# Fitting a nanobody to peptidyl-prolyl cis-trans isomerase C

The nanobody in this tutorial covers a patch of peptidyl-prolyl cis-trans isomerase C where strands, helices and loops meet, mixing hydrophobic side chains with polar and charged ones. Nothing here has been assayed: structures and effects on binding alike are a model's predictions.

Target sequence: MAKTAAALHILVKEEKLALDLLEQIKNGADFGKLAKKHSICPSGKRGGDLGEFRQGQMVPAFDKVVFSCPVLEPTGPLHTQFGYHIIKVLYRN

Starting nanobody: QLQLVESGGGLVQAGGSMRLSCAASRNIAYYLVGWHRQAPGKQRELVAKIFGDDTTYADSVKGRFTISRDNTKNTVYLQMNSLKVEDTAVYYCAAQEHPDRYEYWGQGTQVTVSS

The two are predicted to dock like this:
């Protein structure tokens, strides 16, 4: 059976902002509120919630992080051509 | 479900200009949107893409084609100038809700460039 995961996501253009948001989240800030305020991806309007997805469903760089990083630990920034990603995997199956 | 409808294609003389439109059924302001084309007997190829303010073009169209968007109309455009017979193809609009790889596709619009 294919592996699945659920994750929260923020994408921002600038590294300084990404690092600041990641530190706030690690110190207890609400991921969802920060996603709604700062994320430039459509999921930002949903608190960064990507729902559940299959391994391979997301772009390769994102997929690799999601299926290797510690669950429930805010991870990033991941740099791609679209900017800087913050990821929090909620669970994997 | 996001629906995409392309329009603006047709017959044009080489050297001419044409603007294609990709109308979306809902707001696509933050989607990764691309124009692709497929000539007879060829594989579909990316022509141009836009994400936020960032644009990218295939080498074969740089300087001649411009991708843009109007978020108030949920529409992405492809302005095609200095058209060549080689630009003849069905042009498709595609959109992704990054980072999801799934692409929503339109049905295409034919562009025919005559010499």
């Amino acid at each position: 059976m294919a592996k699945t995961a659920a994750a929260l996501h923020i994408l921002v253009k600038e590294e300084k902002l990404a690092l600041d948001l990641l530190e706030q989240i690690k110190n207890g800030a609400d991921f969802g509120k920060l996603a709604k305020k700062h994320s430039i991806c459509p999921s930002g309007k949903r608190g960064g919630d990507l729902g559940e997805f299959r391994q391979g469903q997301m772009v390769p760089a994102f997929d690799k992080v999601v299926f290797s990083c510690p669950v429930l630990e805010p991870t990033g920034p991941l740099h791609t051509q679209f900017g800087y990603h913050i990821i929090k995997v909620l669970y994997r199956n | 479900q996001l629906q995409l409808v392309e329009s603006g294609g047709g017959l044009v003389q080489a050297g001419g200009s044409m603007r294609l439109s990709c109308a979306a059924s809902r707001n696509i302001a933050y989607y990764l949107v691309g124009w692709h084309r497929q000539a007879p007997g060829k594989q579909r190829e990316l022509v141009a893409k836009i994400f936020g303010d960032d644009t990218t073009y295939a080498d074969s169209v740089k300087g001649r084609f411009t991708i843009s968007r109007d978020n108030t109309k949920n529409t992405v455009y492809l302005q095609m100038n200095s058209l060549k017979v080689e630009d003849t193809a069905v042009y498709y609009c595609a959109a992704q809700e990054h980072p999801d790889r799934y692409e929503y596709w339109g049905q295409g619009t034919q562009v025919t460039v005559s010499s």

Numbering is sequential along each chain and follows no antibody scheme. At the start, the binder's CDR1 loop lies against target Ile40, Cys41, Pro42 and Phe82, while CDR2 meets target Leu11, Lys13 and Phe82. CDR3 runs along target Gly56 to Val59 and reaches His9, Leu50 and Phe62. Each step changes the incumbent, the best design so far, and is compared with it.

## Step 1: H98I and D100K

What happens when CDR3 trades a histidine for isoleucine and an aspartate for lysine?

Result: Predicted affinity is higher, and both changes are kept. Binder His98 touches target Val59 and Phe82, whereas Ile98 touches Cys41 and Phe82, plausible neighbors for an aliphatic side chain. Binder Lys100 gives up the aspartate's hydrogen bond to target Gln57 but stays against Met58. Either change could supply the gain.

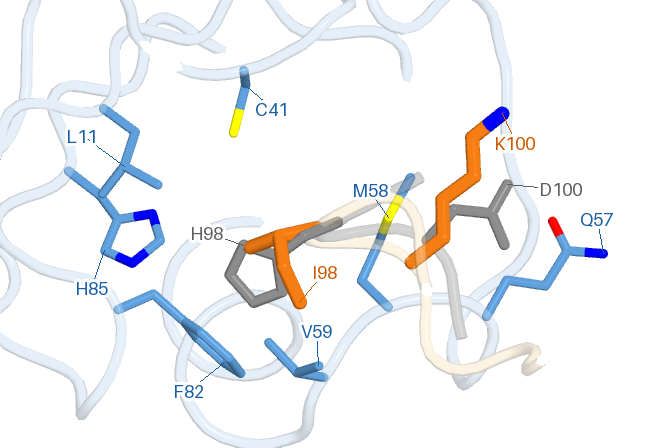
H98I and D100K, with old side chains gray, new ones orange, and target residues including Cys41, Met58 and Phe82 blue. In every panel, a dashed line is a polar contact in that particular model; the text counts only contacts that most of the models share.

## Step 2: K100R and R101S

How does arginine at 100 fare alongside serine at 101?

Result: The calculation favors the pair, which enters the incumbent. Binder Arg100 adds a hydrogen bond to the backbone of target Leu50, despite approaching the positive target Arg46. Binder Ser101 packs less widely than arginine but retains the backbone pairing with target Gln57, suggesting that a long side chain is unnecessary here.

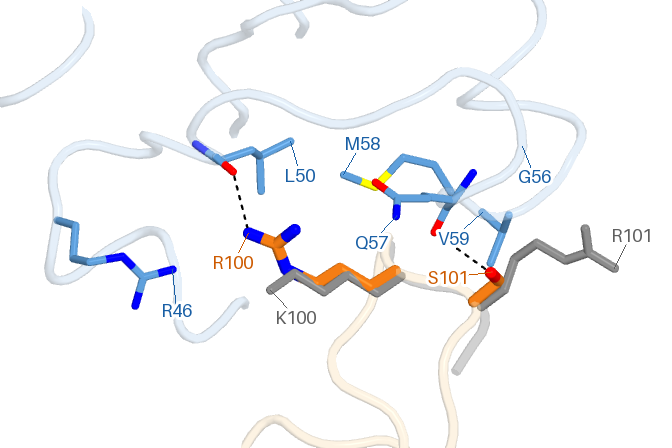
K100R and R101S beside target Arg46, Leu50, Gln57 and Met58.

## Step 3: F51Y and P99Y

What do tyrosines do at 51 and 99?

Result: They are predicted to impair binding severely and are dropped. In the incumbent, Phe51 rests on target Leu11, Ile40 and Phe82, and Pro99 sits among target His9, Leu50, Met58 and Phe62. The variant cannot be placed reliably, so crowding by tyrosine is only a guess.

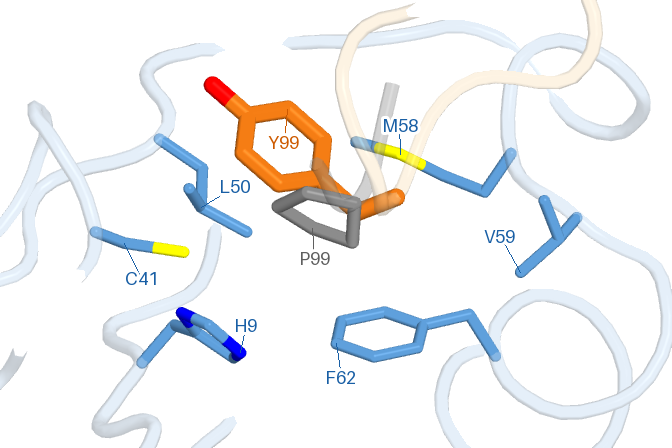
P99Y among target His9, Leu50, Met58 and Phe62.

## Step 4: F51S and S101Y

What if position 51 loses a ring while 101 gains one?

Result: Predicted affinity is far lower, so the incumbent stands. No dependable binding mode emerges. Serine probably cannot cover target Leu11 and Phe82 as binder Phe51 does, although the new tyrosine may share the blame.

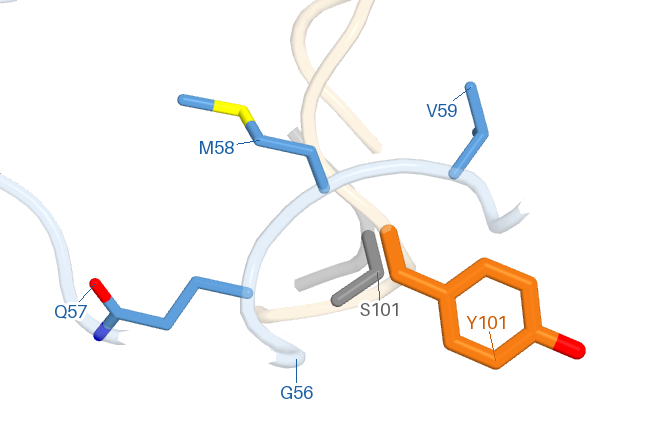
S101Y beside target Gly56 to Val59.

## Step 5: E97T

How does threonine compare with glutamate at 97?

Result: It is strongly disfavored by the calculation, and Glu97 stays. The glutamate forms a salt bridge with target Arg46 and leans on Pro42, while threonine finds no lasting partner. Binder Tyr30, Tyr31 and Phe51 also lose contacts, suggesting a disturbance that spreads beyond CDR3.

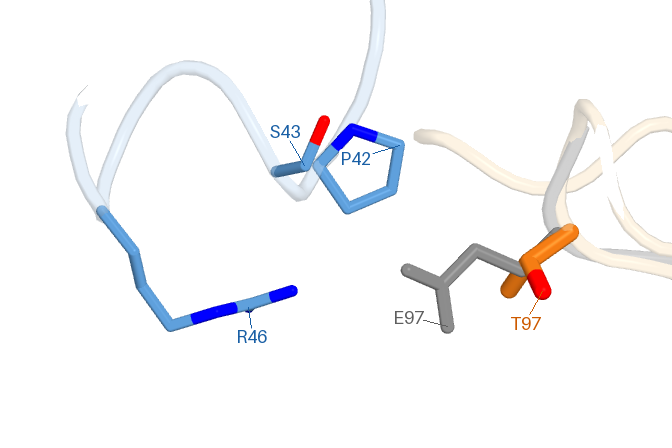
E97T near target Pro42, Ser43 and Arg46.

## Step 6: S101R and Y102P

What follows from restoring arginine at 101, with proline next door?

Result: The pair is predicted to be harmful and is not kept. Binder Arg101 touches more of the target than serine does, from Gly56 to Pro60. However, binder Pro102 loses tyrosine's faint contact with target Gln57, and binder Tyr30 leaves target Ile40. Extra contacts at one position need not improve the whole.

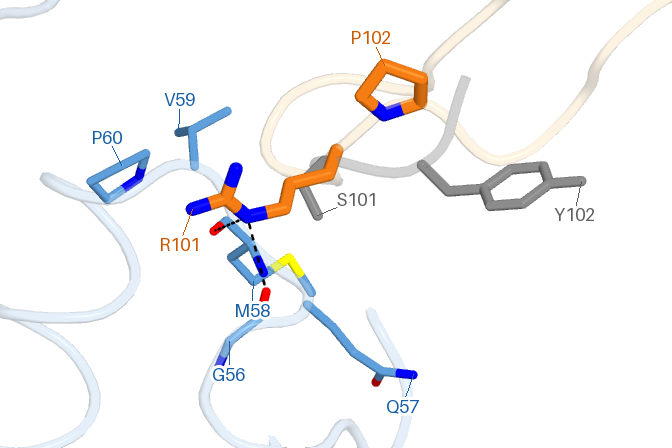
S101R and Y102P along target Gly56 to Pro60.

## Step 7: D54E and S101P

What about a longer acid at 54 and proline at 101?

Result: These changes are predicted to destabilize the complex greatly, and neither is retained. The variant's placement is uncertain. Proline lacks a backbone NH, which could break the pairing of binder Ser101 with target Gln57, while glutamate might alter the salt bridge from binder Asp54 to target Lys13.

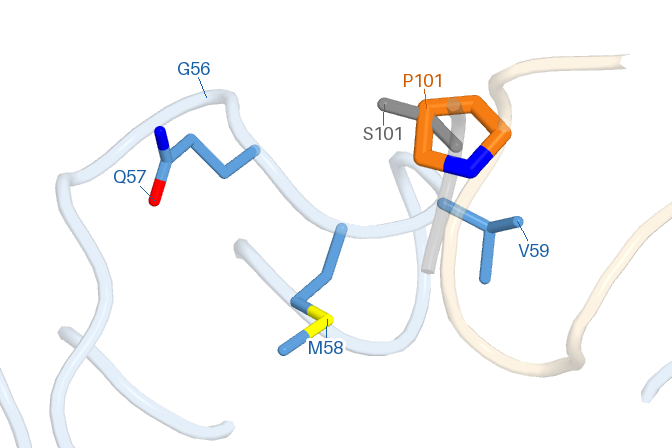
S101P beside target Gly56 to Val59.

## Step 8: P99L and R100K

How does leucine at 99 fare, with lysine back at 100?

Result: The pair is predicted to improve binding and is carried forward. Like proline, binder Leu99 contacts target His9, Leu50 and Phe62 and shares a backbone hydrogen bond with Val59. It exchanges target Met58 for His85, perhaps filling this pocket better. Binder Lys100 sheds both the bond to target Leu50 and the close approach to Arg46.

Elsewhere, binder Leu32 and Gln96 engage target Gln81, and Gln96 also meets target Phe82. Binder Tyr30 releases target Ile40, while binder Tyr31 and Glu97 leave target Pro42. The gain cannot be assigned to either change alone.

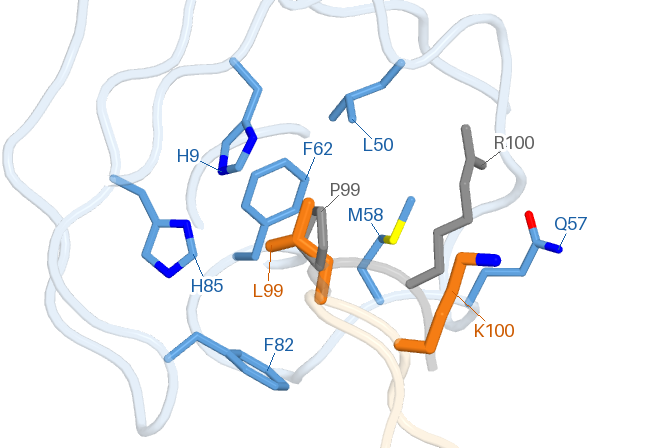
P99L and R100K with target His9, Leu50, Met58, Phe62 and His85.

## Step 9: L99A

What happens when leucine becomes alanine at 99?

Result: Predicted affinity is much lower, and Leu99 remains. The model finds no convincing arrangement for the complex. A lone methyl group presumably leaves empty the space that leucine fills among target His9, Leu50, Phe62 and His85.

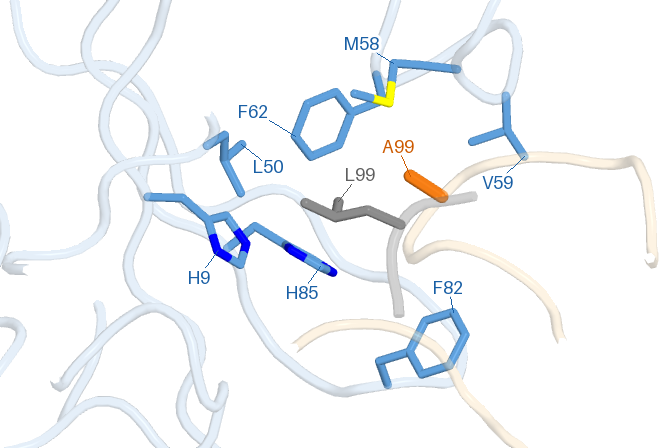
L99A among target His9, Leu50, Phe62 and His85.

## Step 10: D54Y

How does CDR2 respond to tyrosine at 54?

Result: The change is predicted to be very harmful and is discarded. In this incumbent, Asp54 lies against target Lys13. Replacing a small acid with a bulky, neutral ring may spoil both fit and charge pairing, but no trustworthy structure shows this.

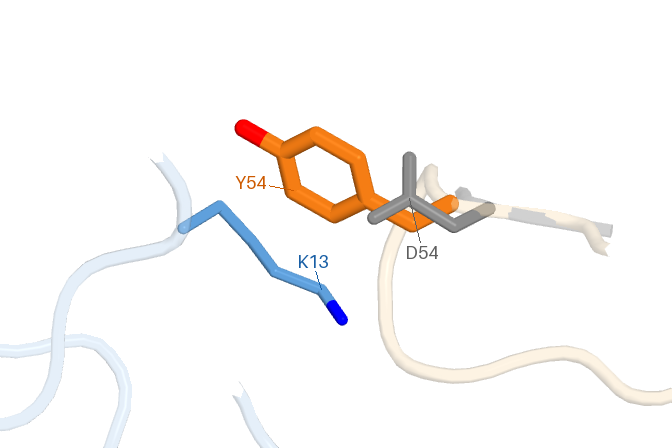
D54Y next to target Lys13.

## Step 11: F51D and I98M

What do aspartate at 51 and methionine at 98 do together?

Result: The calculation heavily disfavors them, leaving the incumbent in place. Binder Phe51 and Ile98 both cover target Leu11 and Phe82, where burying a charge is likely to be costly. The variant has no reliable geometry, and methionine's share of the loss is unknown.

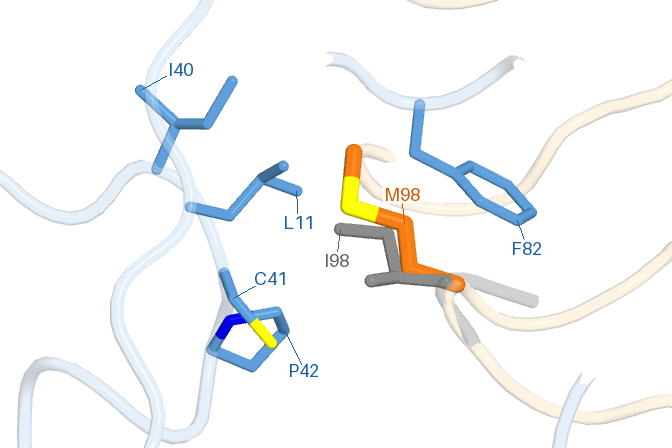
I98M near target Leu11, Cys41 and Phe82.

## Step 12: E97Y and S101F

What is the effect of aromatic rings at 97 and 101?

Result: They are predicted to impair binding greatly and are set aside. Binder Glu97 by now only grazes the target, as does its replacement. Binder Phe101 keeps the backbone pairing with target Gln57 and meets Val59 and Pro60, but loses serine's other hydrogen bonds. Since packing also grows elsewhere, the contacts do not readily explain so large a loss.

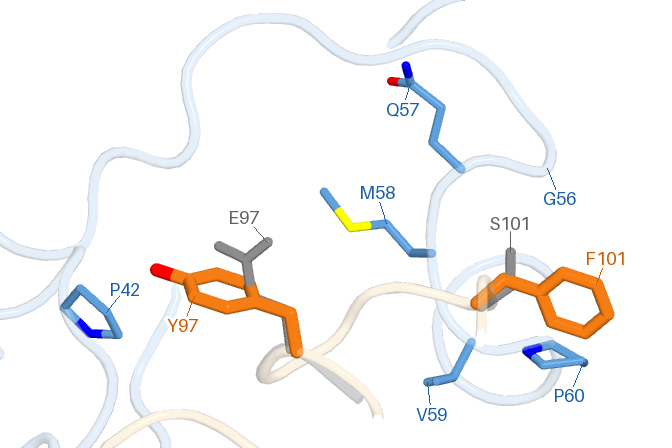
E97Y and S101F with target Pro42 and Gly56 to Pro60.

## Step 13: G52I

What happens when glycine 52 becomes isoleucine?

Result: The change is predicted to stabilize the complex and joins the incumbent. Glycine makes no persistent contact, whereas binder Ile52 reaches target Ile40. With no other change made, this added hydrophobic packing is the likely reason.

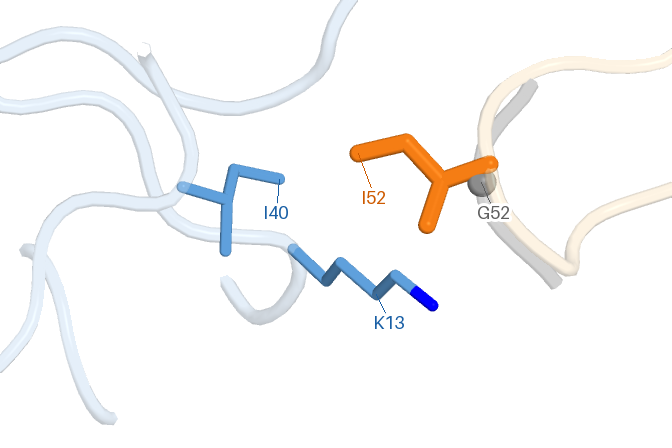
G52I near target Lys13 and Ile40.

## Step 14: I98V and K100S

How do shorter side chains at 98 and 100 compare?

Result: Predicted affinity is far lower, so neither is adopted. Binder Val98 still touches target Phe82 but loses isoleucine's contacts with Leu11 and Cys41. Binder Ser100 gives up lysine's packing against target Met58 and merely brushes Gln57 and Val59. Lost reach at either position could be responsible.

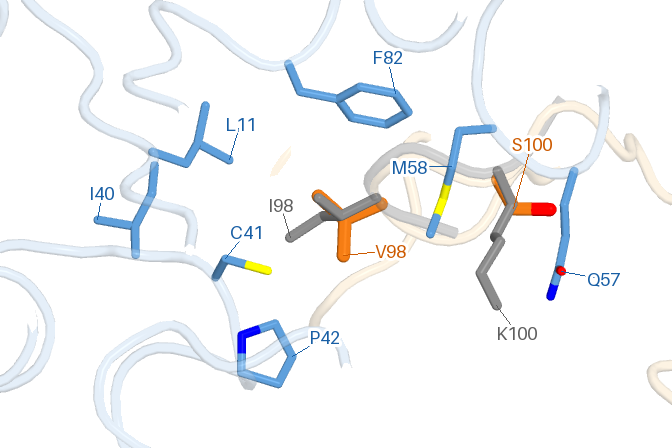
I98V and K100S with target Leu11, Cys41, Met58 and Phe82.

## Step 15: Q96T

What does threonine do in place of glutamine at 96?

Result: It is predicted to destabilize the complex sharply, and Gln96 is retained. Both side chains lie against target Phe82, but only glutamine hydrogen-bonds to target Gln81. Threonine is also polar, yet probably too short to span that gap.

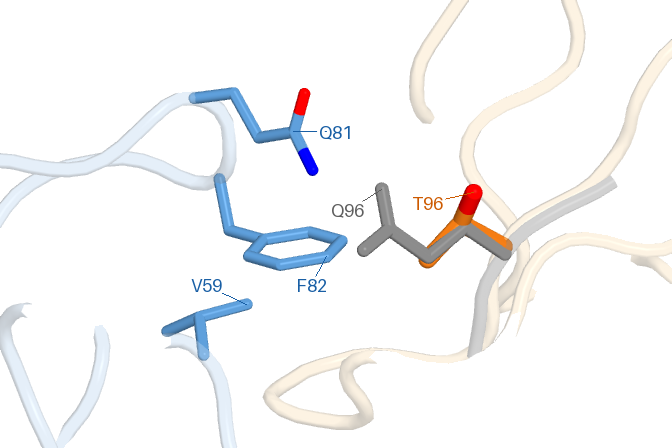
Q96T beside target Val59, Gln81 and Phe82.

## Step 16: L99K and S101D

What if CDR3 takes lysine at 99 and aspartate at 101?

Result: The combination is strongly disfavored by the calculation and is dropped. Its binding mode is unresolved. Lysine would bring a charge into the largely nonpolar pocket occupied by binder Leu99, and aspartate may be a poor substitute for serine against the backbone of target Gly56 and Gln57.

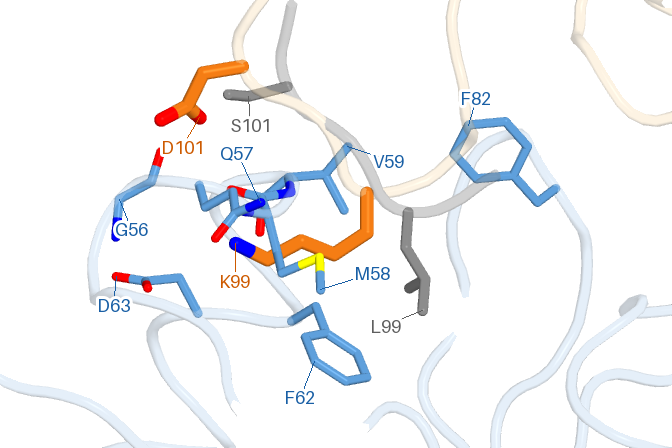
L99K and S101D, laid onto the earlier design's pose, near target Gln57, Met58, Val59 and Phe62.

## Step 17: I52T

How does threonine compare with isoleucine at 52?

Result: The change is predicted to be harmless but offers no clear gain, so Ile52 stays. Threonine trades packing against target Ile40 for a hydrogen bond to Lys13, while binder Phe51 takes up the contact with Ile40. These exchanges appear to balance.

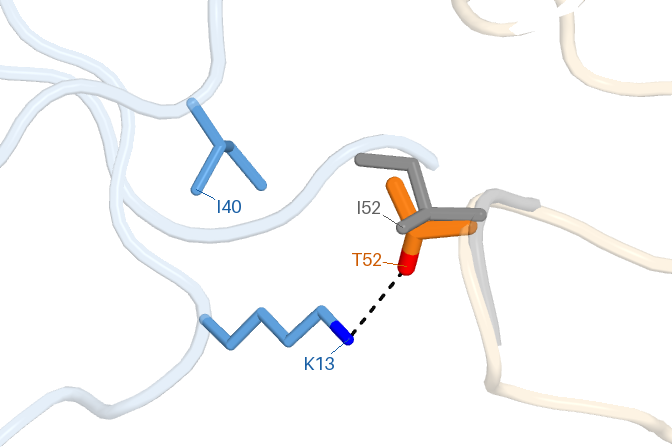
I52T near target Lys13 and Ile40.

## Step 18: D54I and E97A

What happens when the acids at 54 and 97 become nonpolar?

Result: Predicted affinity is lower, and both acids remain. Binder Ile54 still rests against target Lys13 but cannot form aspartate's salt bridge. Binder residue 97 only skims target Phe82 either way, so the lost bridge is the likelier cause, though it is not isolated.

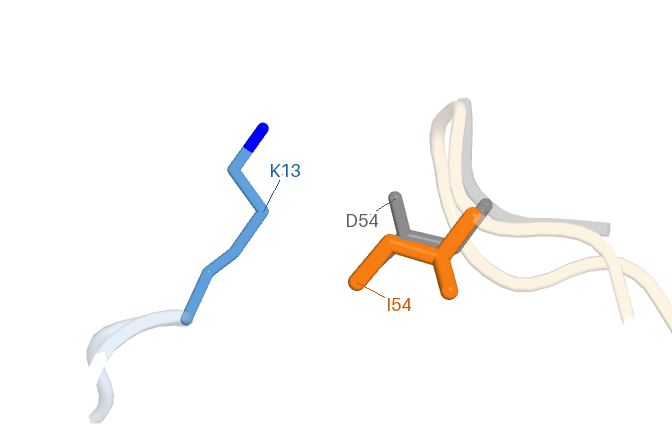
D54I next to target Lys13.

## Step 19: Y30M and L99V

How does methionine at 30 fare with valine at 99?

Result: The pair is predicted to be very harmful, and the incumbent holds. The model cannot settle on a placement. Valine may be too short for the pocket that leucine fills, and methionine may not reproduce the packing of binder Tyr30 against target Pro42.

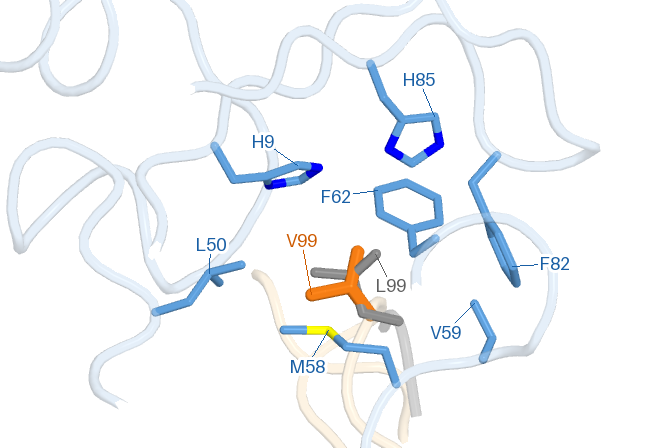
L99V among target His9, Leu50, Phe62 and His85.

## The resulting design: G52I, H98I, P99L, D100K and R101S

The best design overall comes from step 13 and inherits from steps 1, 2 and 8. The calculation favors it far above the start and models its interface with confidence.

Final sequence: QLQLVESGGGLVQAGGSMRLSCAASRNIAYYLVGWHRQAPGKQRELVAKIFIDDTTYADSVKGRFTISRDNTKNTVYLQMNSLKVEDTAVYYCAAQEILKSYEYWGQGTQVTVSS

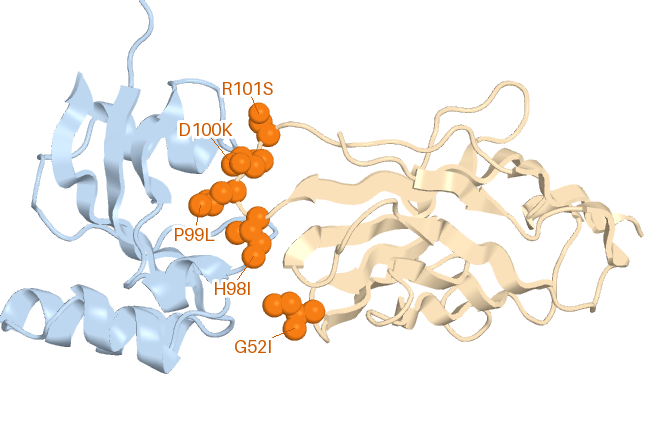
The whole final complex, with the target pale blue, the binder pale orange and side chains that differ from the start as orange spheres.

## What this target wants from a binder

The predictions favor a hydrophobic center built on CDR3. Leucine at binder position 99 suits the pocket of target His9, Leu50, Phe62 and His85, and proline is also accommodated. Alanine there is strongly disfavored on its own, as are valine, tyrosine and lysine in company with other changes. Binder Ile98 and Phe51 cover target Leu11 and Phe82, flanked by binder Leu32 on target Gln81 and Phe82, and by binder Tyr30 on target Pro42.

Around that center, the predictions favor polar side chains of suitable length: glutamine at 96 to reach target Gln81, aspartate at 54 to pair with target Lys13, and serine at 101 against the backbone of target Gly56 and Gln57. Lysine or arginine at 100 can lie along target Met58. Binder position 52 accepts either isoleucine against target Ile40 or threonine bonded to target Lys13. The preferences at binder positions 30, 51, 98, 100 and 101 are less certain, because they rest on paired changes.

The clearest things to avoid in the binder are alanine at 99, tyrosine at 54 and threonine at 96, along with threonine at 97, tried while glutamate there bridges to target Arg46. More tentatively, the predictions argue against charges in the hydrophobic center and against rings at 101.